# Nanobody variants against a DUF4325 domain-containing protein

The target, a DUF4325 domain-containing protein: MSQTVIDFGKLEGPVFTGRPRGEQLRTKLGVDALDESDQVVEVKIPDTTYSVSSSFVLGLFGKSVVHAGSKQAFYEKFHFQTSQLFRDVVDTCVTRALQNKTLFDH

The starting nanobody, numbered sequentially along the chain: QVQLQESGGGLVQAGGSLRVSCAASGRSVDDYAIAWFRQAPGKEREFLAAMKLAVLEFYGDSVRGRFTISRDYAKNSVDLQLDGLRPEDTAVYYCAALERLNLRNFEGAADYWGQGTQVTVSS

A model of the two together, with the target as the first chain:
Amino acid sequence: MSQTVIDFGKLEGPVFTGRPRGEQLRTKLGVDALDESDQVVEVKIPDTTYSVSSSFVLGLFGKSVVHAGSKQAFYEKFHFQTSQLFRDVVDTCVTRALQNKTLFDH
Amino acid sequence: QVQLQESGGGLVQAGGSLRVSCAASGRSVDDYAIAWFRQAPGKEREFLAAMKLAVLEFYGDSVRGRFTISRDYAKNSVDLQLDGLRPEDTAVYYCAALERLNLRNFEGAADYWGQGTQVTVSS
Repeated sequence: MSQTVIDFGKLEGPVFTGRPRGEQLRTKLGVDALDESDQVVEVKIPDTTYSVSSSFVLGLFGKSVVHAGSKQAFYEKFHFQTSQLFRDVVDTCVTRALQNKTLFDH
Repeated sequence: QVQLQESGGGLVQAGGSLRVSCAASGRSVDDYAIAWFRQAPGKEREFLAAMKLAVLEFYGDSVRGRFTISRDYAKNSVDLQLDGLRPEDTAVYYCAALERLNLRNFEGAADYWGQGTQVTVSS
């Protein structure tokens, strides 16, 4: 198996906000297992997406950032196919997660 | 228990397309990960693609970019769109339902199997 895809276009949207919603989706998708796998994960955020907040991304991927340990390692694992606008949202999440890893404690 | 029925196979010319469907009865396909495999005569069964919750898609190495997995809620099915078909794609296509994923062995984790649908690609 060479590729895993998470397609935001198939999620109930078009607005993705709230850290609890991001955390709920993480659990449903089993992202913890993906973090531990050798899978490269393609993340598609299509142009039809109206809004994605950094808090939602933090809930969905924040633990994955901490698991990877660096910005470079995270992006080598998770390949985002999205506009620069949404990439900036993800970058904000990555910076926050690495600056304050206690966000994911208990 | 879920029962799986494949459909949509047939004869197509090289370069053509087909859509195969894996319809479930008894339970929702969303209770499972649904995987597609194929087996050509004299060859081992090959993993093609799998889907969980309509949003998480897995693809095997040999079919990336040519085959697309999707969910059809009205039919309670998981479909595989086969594009750019070649004679070497000729095989029986099977779907399976997995109660638990095993990312290293989709076939070994399969709990329920359909009967298969024949896809034949002529040159």

All structures and binding effects described here were computed, and none were measured.

## Round 1

Mutating phenylalanine 58 to isoleucine deserved a look, because it greatly improved predicted binding. Both side chains at this CDR2 position rested against target Thr4, but the surrounding contacts shifted. Binder Lys52 picked up target Leu29 and binder Leu103 reached target Ser37 and Gln39, while binder Leu56 left target Thr4. The smaller residue may have let the loops settle more snugly. This variant became the current lead.

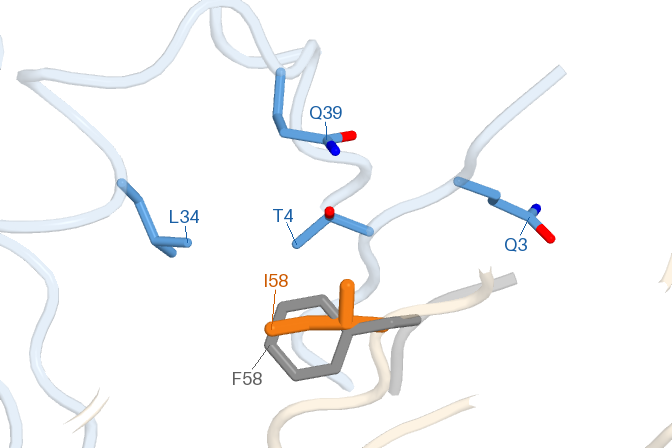
Phenylalanine 58 to isoleucine, with the old side chain gray, the new one orange, and target Gln3, Thr4, Leu34 and Gln39 blue. Here and below, any dashes link polar atoms that lie close in one sampled model; the text goes by what most predictions agree on, which may be fewer bonds.

## Round 2

With lysine 52 to tyrosine and leucine 103 to tryptophan, predicted target engagement fell far below that of the current lead. Lys52 in CDR2 had touched target Leu29, and Leu103 in CDR3 had nestled among target Ala33, Leu34, Ser37 and Gln39. The variant could not be placed reliably on the target. Either aromatic ring might have crowded its site, but their effects were inseparable here.

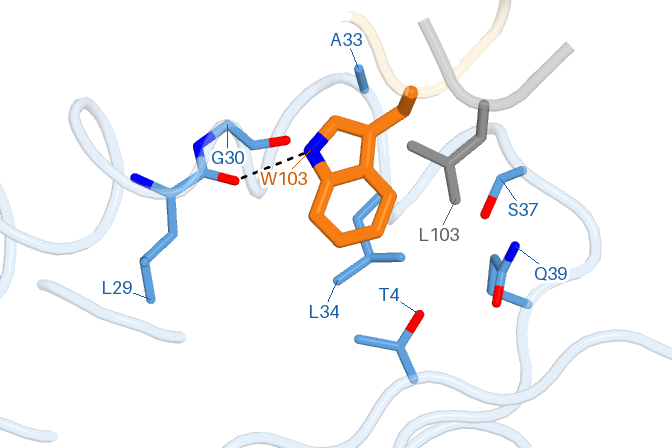
Leucine 103 to tryptophan, with target residues including Ala33, Leu34, Ser37 and Gln39.

## Round 3

Lysine 52 to phenylalanine plus glutamate 57 to glutamine left the modelled hold on the target much looser. In the current lead, Lys52 lay against target Leu29, and Glu57 in CDR2 shared a backbone hydrogen bond with target Val5. No dependable complex emerged. Glutamine could in principle have kept that bond, which cast suspicion on the phenylalanine without settling the matter.

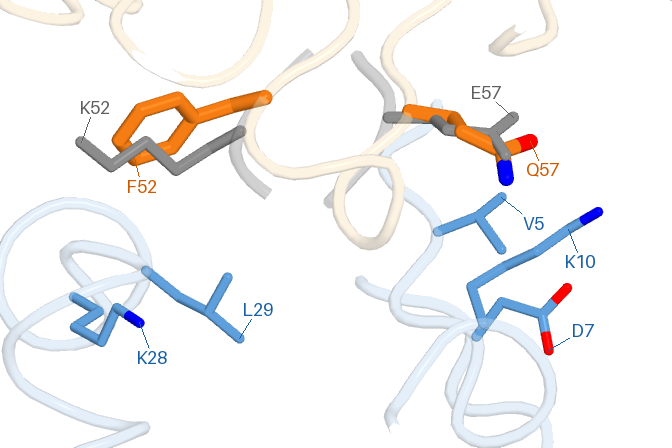
Glutamate 57 to glutamine and lysine 52 to phenylalanine, with target Val5, Asp7, Lys10, Lys28 and Leu29.

## Round 4

According to the prediction, the leucine 103 to proline variant bound about as well as the current lead. Proline kept the contacts with target Ala33, Ser37 and Gln39 but gave up Leu34, which binder Leu101 took over. That handover within CDR3 may have offset the shorter side chain. The mutation was not carried forward.

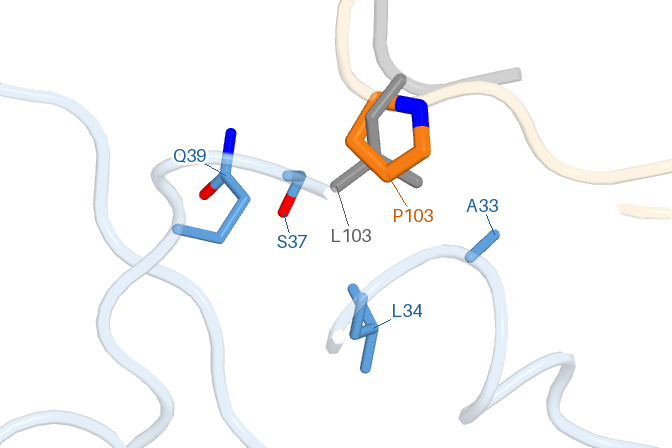
Leucine 103 to proline, with target Ala33, Leu34, Ser37 and Gln39.

## Round 5

The bottom line on arginine 104 to glycine was poorer predicted binding. This CDR3 arginine had only grazed target Glu36, and glycine made no consistent contact. So light a touch hardly explained the loss, although removing a positive charge near the glutamate or making the loop more flexible could have contributed.

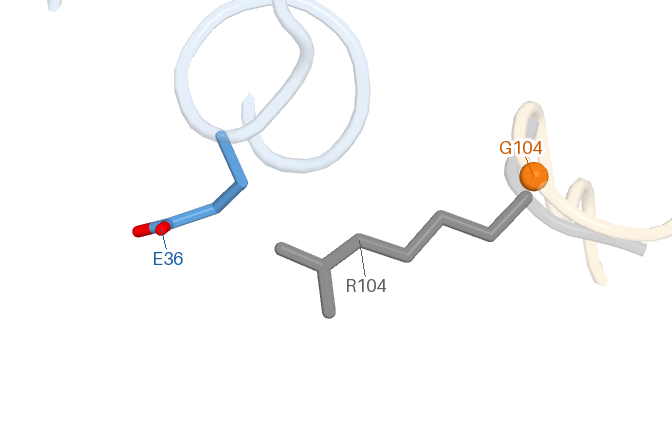
Arginine 104 to glycine, with target Glu36.

## Round 6

Glutamate 57 to asparagine merited attention, because it improved computed binding over the current lead. Both residues made the same backbone hydrogen bond with target Val5, so the contacts did not explain the gain. In the starting design, Glu57 had formed a salt bridge with target Lys10 but also sat near the negatively charged target Asp7. A neutral amide perhaps suited those mixed surroundings better. Asn57 joined Ile58 in the current lead.

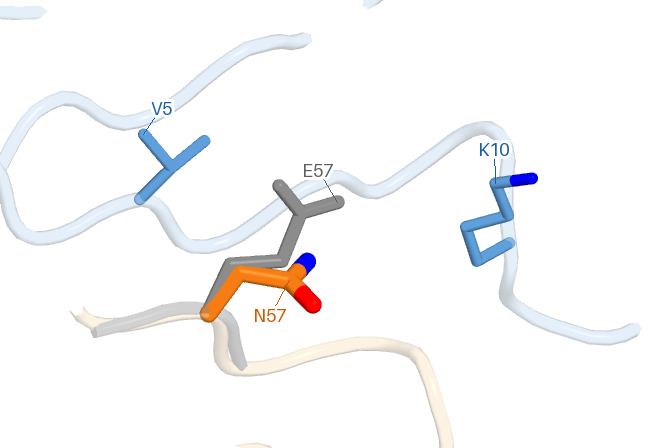
Glutamate 57 to asparagine, with target Val5 and Lys10.

## Round 7

The predicted effect of arginine 104 to isoleucine was reduced target engagement. In the current lead, Arg104 donated a hydrogen bond to the backbone of target Glu36. Isoleucine, whose side chain has no donor, found no lasting contact, and neighbouring Leu103 lost touch with target Ser37. Alongside the glycine result, this suggested that arginine's reach and polar tip mattered.

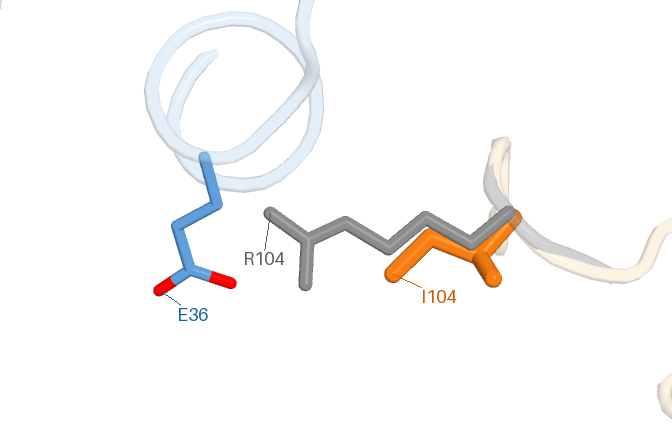
Arginine 104 to isoleucine, with target Glu36.

## Round 8

Lysine 52 to tyrosine, this time alone, left the predicted grip far looser than the current lead's. Lys52 had lain along Lys28 and Leu29 of a target helix, whereas the tyrosine variant had no trustworthy placement. A slim, flexible chain apparently fitted where a rigid ring did not. This mutation could thus have been enough to cause the loss in round 2.

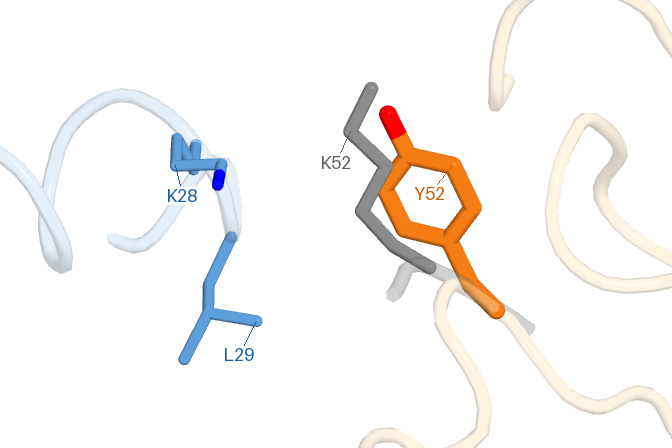
Lysine 52 to tyrosine, with target Lys28 and Leu29.

## Round 9

The leucine 101 to phenylalanine variant was predicted to bind far worse than the current lead. Leu101 had brushed target Leu29, Gly30 and Ala33, while phenylalanine only skimmed Leu29. Further along CDR3, Leu103 lost target Ser37 and Gln39, and Arg104 lost its hydrogen bond to target Glu36. The larger ring seemed to have displaced the loop.

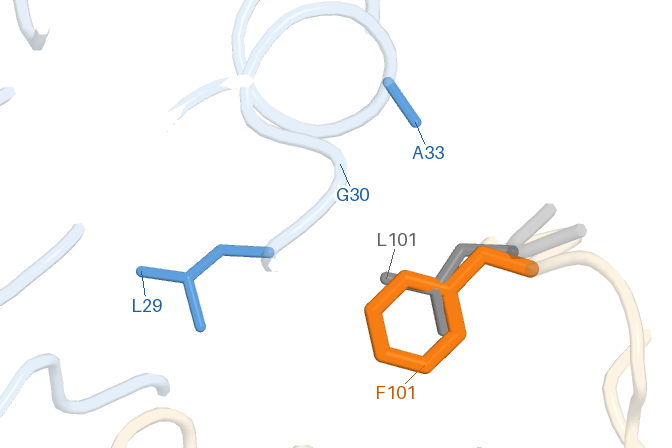
Leucine 101 to phenylalanine, with target Leu29, Gly30 and Ala33.

## Round 10

For valine 55 to aspartate with leucine 103 to aspartate, the upshot was much poorer modelled binding. Val55 in CDR2 had bonded backbone to backbone with target Asp7 and sat against target Lys10, Leu11 and Leu29. Leu103 had covered the patch around target Ala33 and Leu34. No convincing complex formed, plausibly because burying carboxylates against largely nonpolar surfaces is costly, though neither mutation was tested alone.

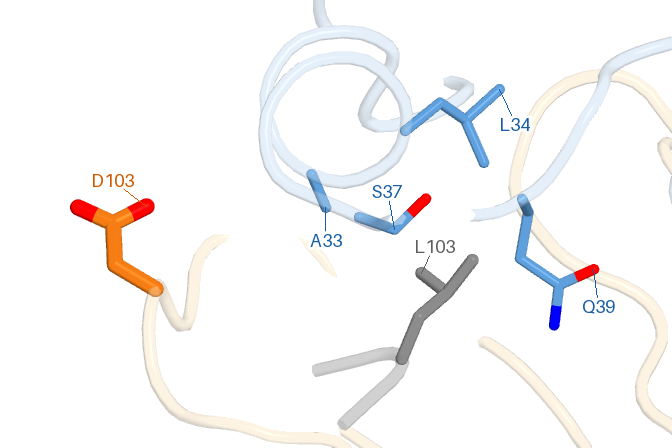
Leucine 103 to aspartate, laid onto the earlier design's pose, with target Ala33, Leu34, Ser37 and Gln39.

## Round 11

Lysine 52 to valine with asparagine 57 to glutamate deserved a look, because the pair severely impaired predicted binding. Lys52 had contacted target Lys28 and Leu29, and Asn57 had paired with the backbone of target Val5. The variant's position on the target was uncertain. Restoring glutamate undid round 6, and the size of the drop suggested that the short, branched valine added its own penalty.

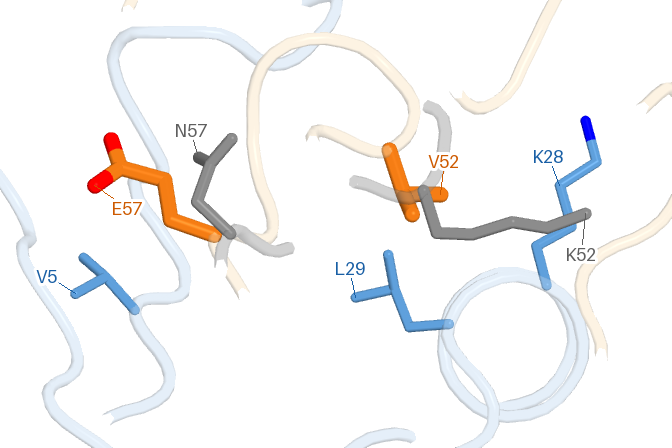
Asparagine 57 to glutamate and lysine 52 to valine, with target Val5, Lys28 and Leu29.

## Round 12

With valine 55 to leucine, computed target engagement was sharply reduced relative to the current lead. Leucine kept the backbone bond to target Asp7 and the contacts with Leu11 and Leu29, but traded target Lys10 for Ile6. Binder Arg104 also lost its bond to target Glu36. Being hydrophobic was evidently not enough, and the longer side chain may have changed how the nanobody sat.

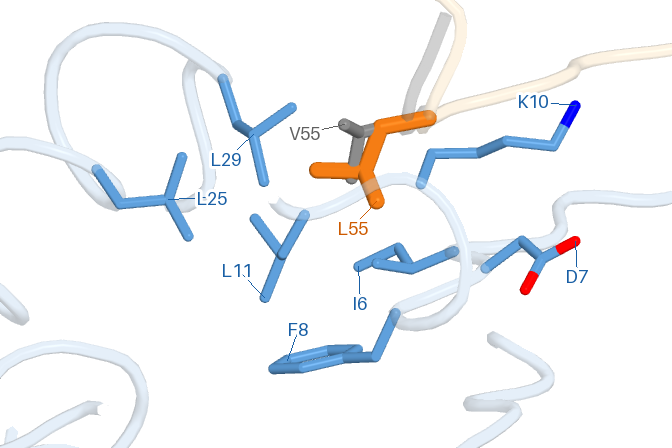
Valine 55 to leucine, with target residues including Ile6, Asp7, Lys10, Leu11 and Leu29.

## Round 13

Valine 55 to asparagine plus asparagine 57 to tyrosine left the expected hold much weaker. Both positions kept their backbone bonds to the target strand. Asn55 added hydrogen bonds to the backbone of target Asp7 and Lys10 but lost target Leu29, while Tyr57 leaned on target Val5. The new bonds may not have repaid the cost of burying a polar group, although the tyrosine could also have been responsible.

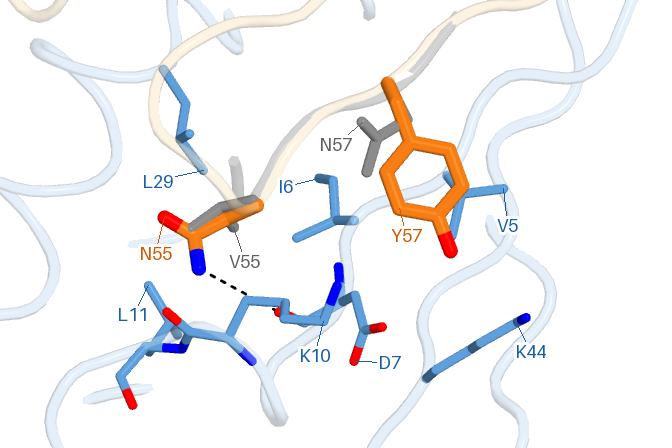
Valine 55 to asparagine and asparagine 57 to tyrosine, with target residues including Val5, Asp7, Lys10, Leu11 and Leu29.

## Round 14

According to the prediction, the variant with leucine 53 to methionine and leucine 103 to methionine bound better than the current lead. Met53 in CDR2 kept target Lys28 but released Leu29, and Met103 retained target Ala33, Leu34, Ser37 and Gln39. Binder Ala54 gained target Lys10, while binder Leu56 lost target Leu34. Flexible, unbranched side chains may have eased the fit, but neither mutation could be credited alone. Both were carried forward.

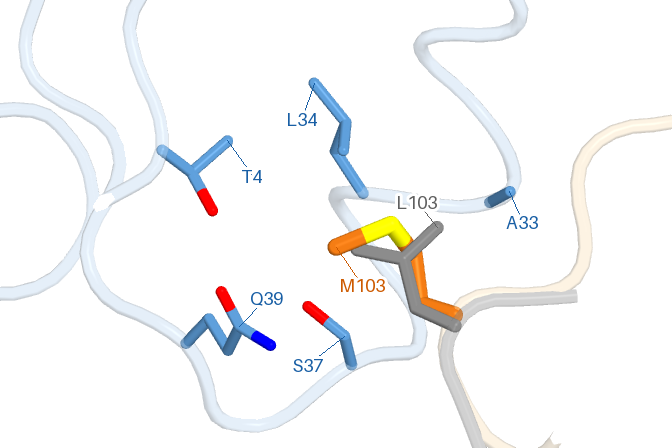
Leucine 103 to methionine, with target Thr4, Ala33, Leu34, Ser37 and Gln39.

## Round 15

The bottom line on leucine 56 to isoleucine with isoleucine 58 to arginine was far poorer predicted binding. In CDR2, Leu56 had rested on target Leu29 and Ile58 on target Thr4. The variant yielded no reliable binding arrangement. Altered branching at 56, a long charged residue at 58, or both might have disrupted the packing.

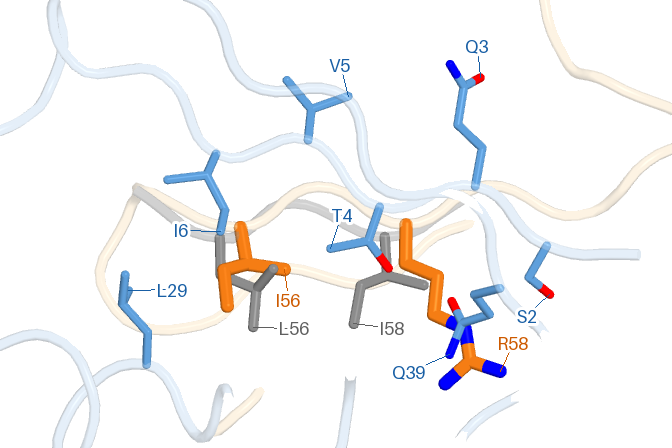
Leucine 56 to isoleucine and isoleucine 58 to arginine, with target residues including Thr4, Ile6 and Leu29.

## Round 16

Tyrosine 59 to lysine with leucine 101 to phenylalanine merited attention, because it greatly weakened computed binding. Lys59 in CDR2 preserved the backbone bond to target Gln3, but framework residues Asp61 and Arg64 lost target Ser2 and Gln3, respectively. Leu101 had packed against target Ala33, whereas phenylalanine only grazed target Leu29, Gly30, Ala33 and Leu34. Since phenylalanine had been damaging alone in round 9, the lysine's share remained unclear.

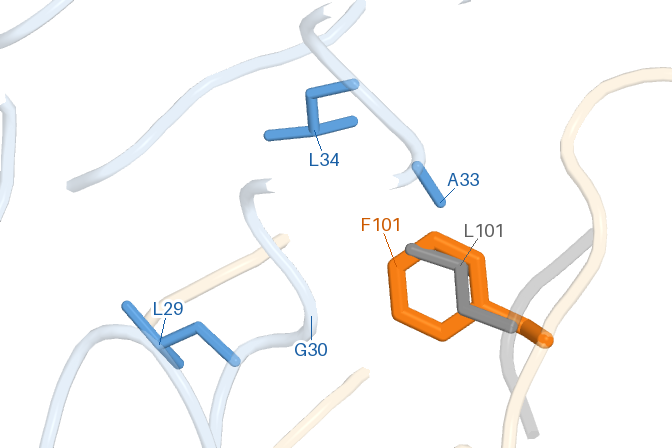
Leucine 101 to phenylalanine, with target Leu29, Gly30, Ala33 and Leu34.

## Round 17

With lysine 52 to alanine and alanine 54 to glycine, predicted engagement dropped far below the current lead's. Lys52 had contacted target Lys28 and Leu29 and hydrogen-bonded to the Lys28 backbone, while Ala54 had touched target Lys10. The variant could not be positioned with any certainty. Trimming both side chains probably removed useful contacts, and glycine may also have loosened CDR2.

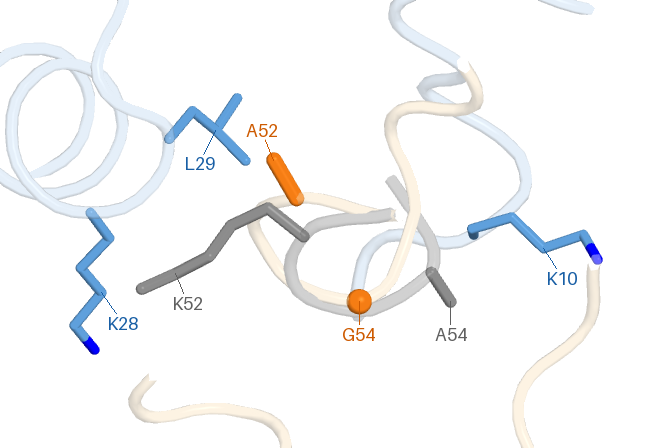
Lysine 52 to alanine and alanine 54 to glycine, laid onto the earlier design's pose, with target Lys10, Lys28 and Leu29.

## The best design and what the predictions favored

The round 14 variant ranked best overall, with far better predicted binding than the start. It carried leucine 53 to methionine, glutamate 57 to asparagine, phenylalanine 58 to isoleucine and leucine 103 to methionine.

Its sequence: QVQLQESGGGLVQAGGSLRVSCAASGRSVDDYAIAWFRQAPGKEREFLAAMKMAVLNIYGDSVRGRFTISRDYAKNSVDLQLDGLRPEDTAVYYCAALERLNMRNFEGAADYWGQGTQVTVSS

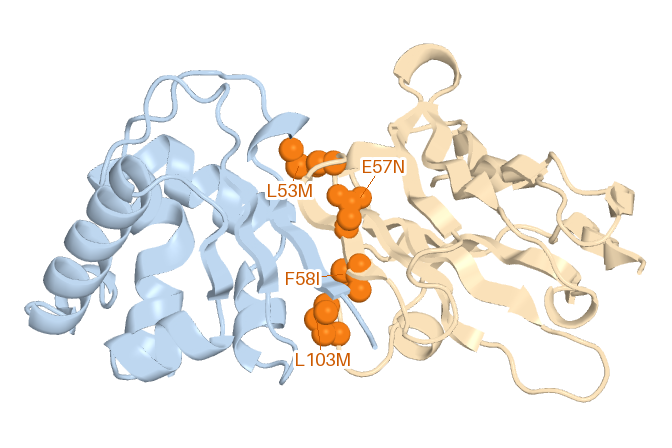
The final complex, with the target pale blue, the binder pale orange, and side chains that differ from the start as orange spheres.

CDR2 carried most of the modelled interface, with Val55, Asn57 and Tyr59 pairing through their backbones with target Asp7, Val5 and Gln3. The predictions favored compact valine at 55, neutral asparagine over glutamate at 57, and isoleucine over phenylalanine at 58. Against the target helix bearing Lys28 and Leu29, they favored the long, flexible binder Lys52, accompanied by nonpolar Met53 and Leu56.

In CDR3, the preferred designs had leucine at 101, a nonaromatic hydrophobic residue at 103 and arginine at 104. The predictions argued against an aromatic ring at 52 or 101, the larger leucine at 55, and removing Arg104. Shorter residues at 52, polar ones at 55 and charges at 58 or 103 also fared badly, though only as parts of double mutations.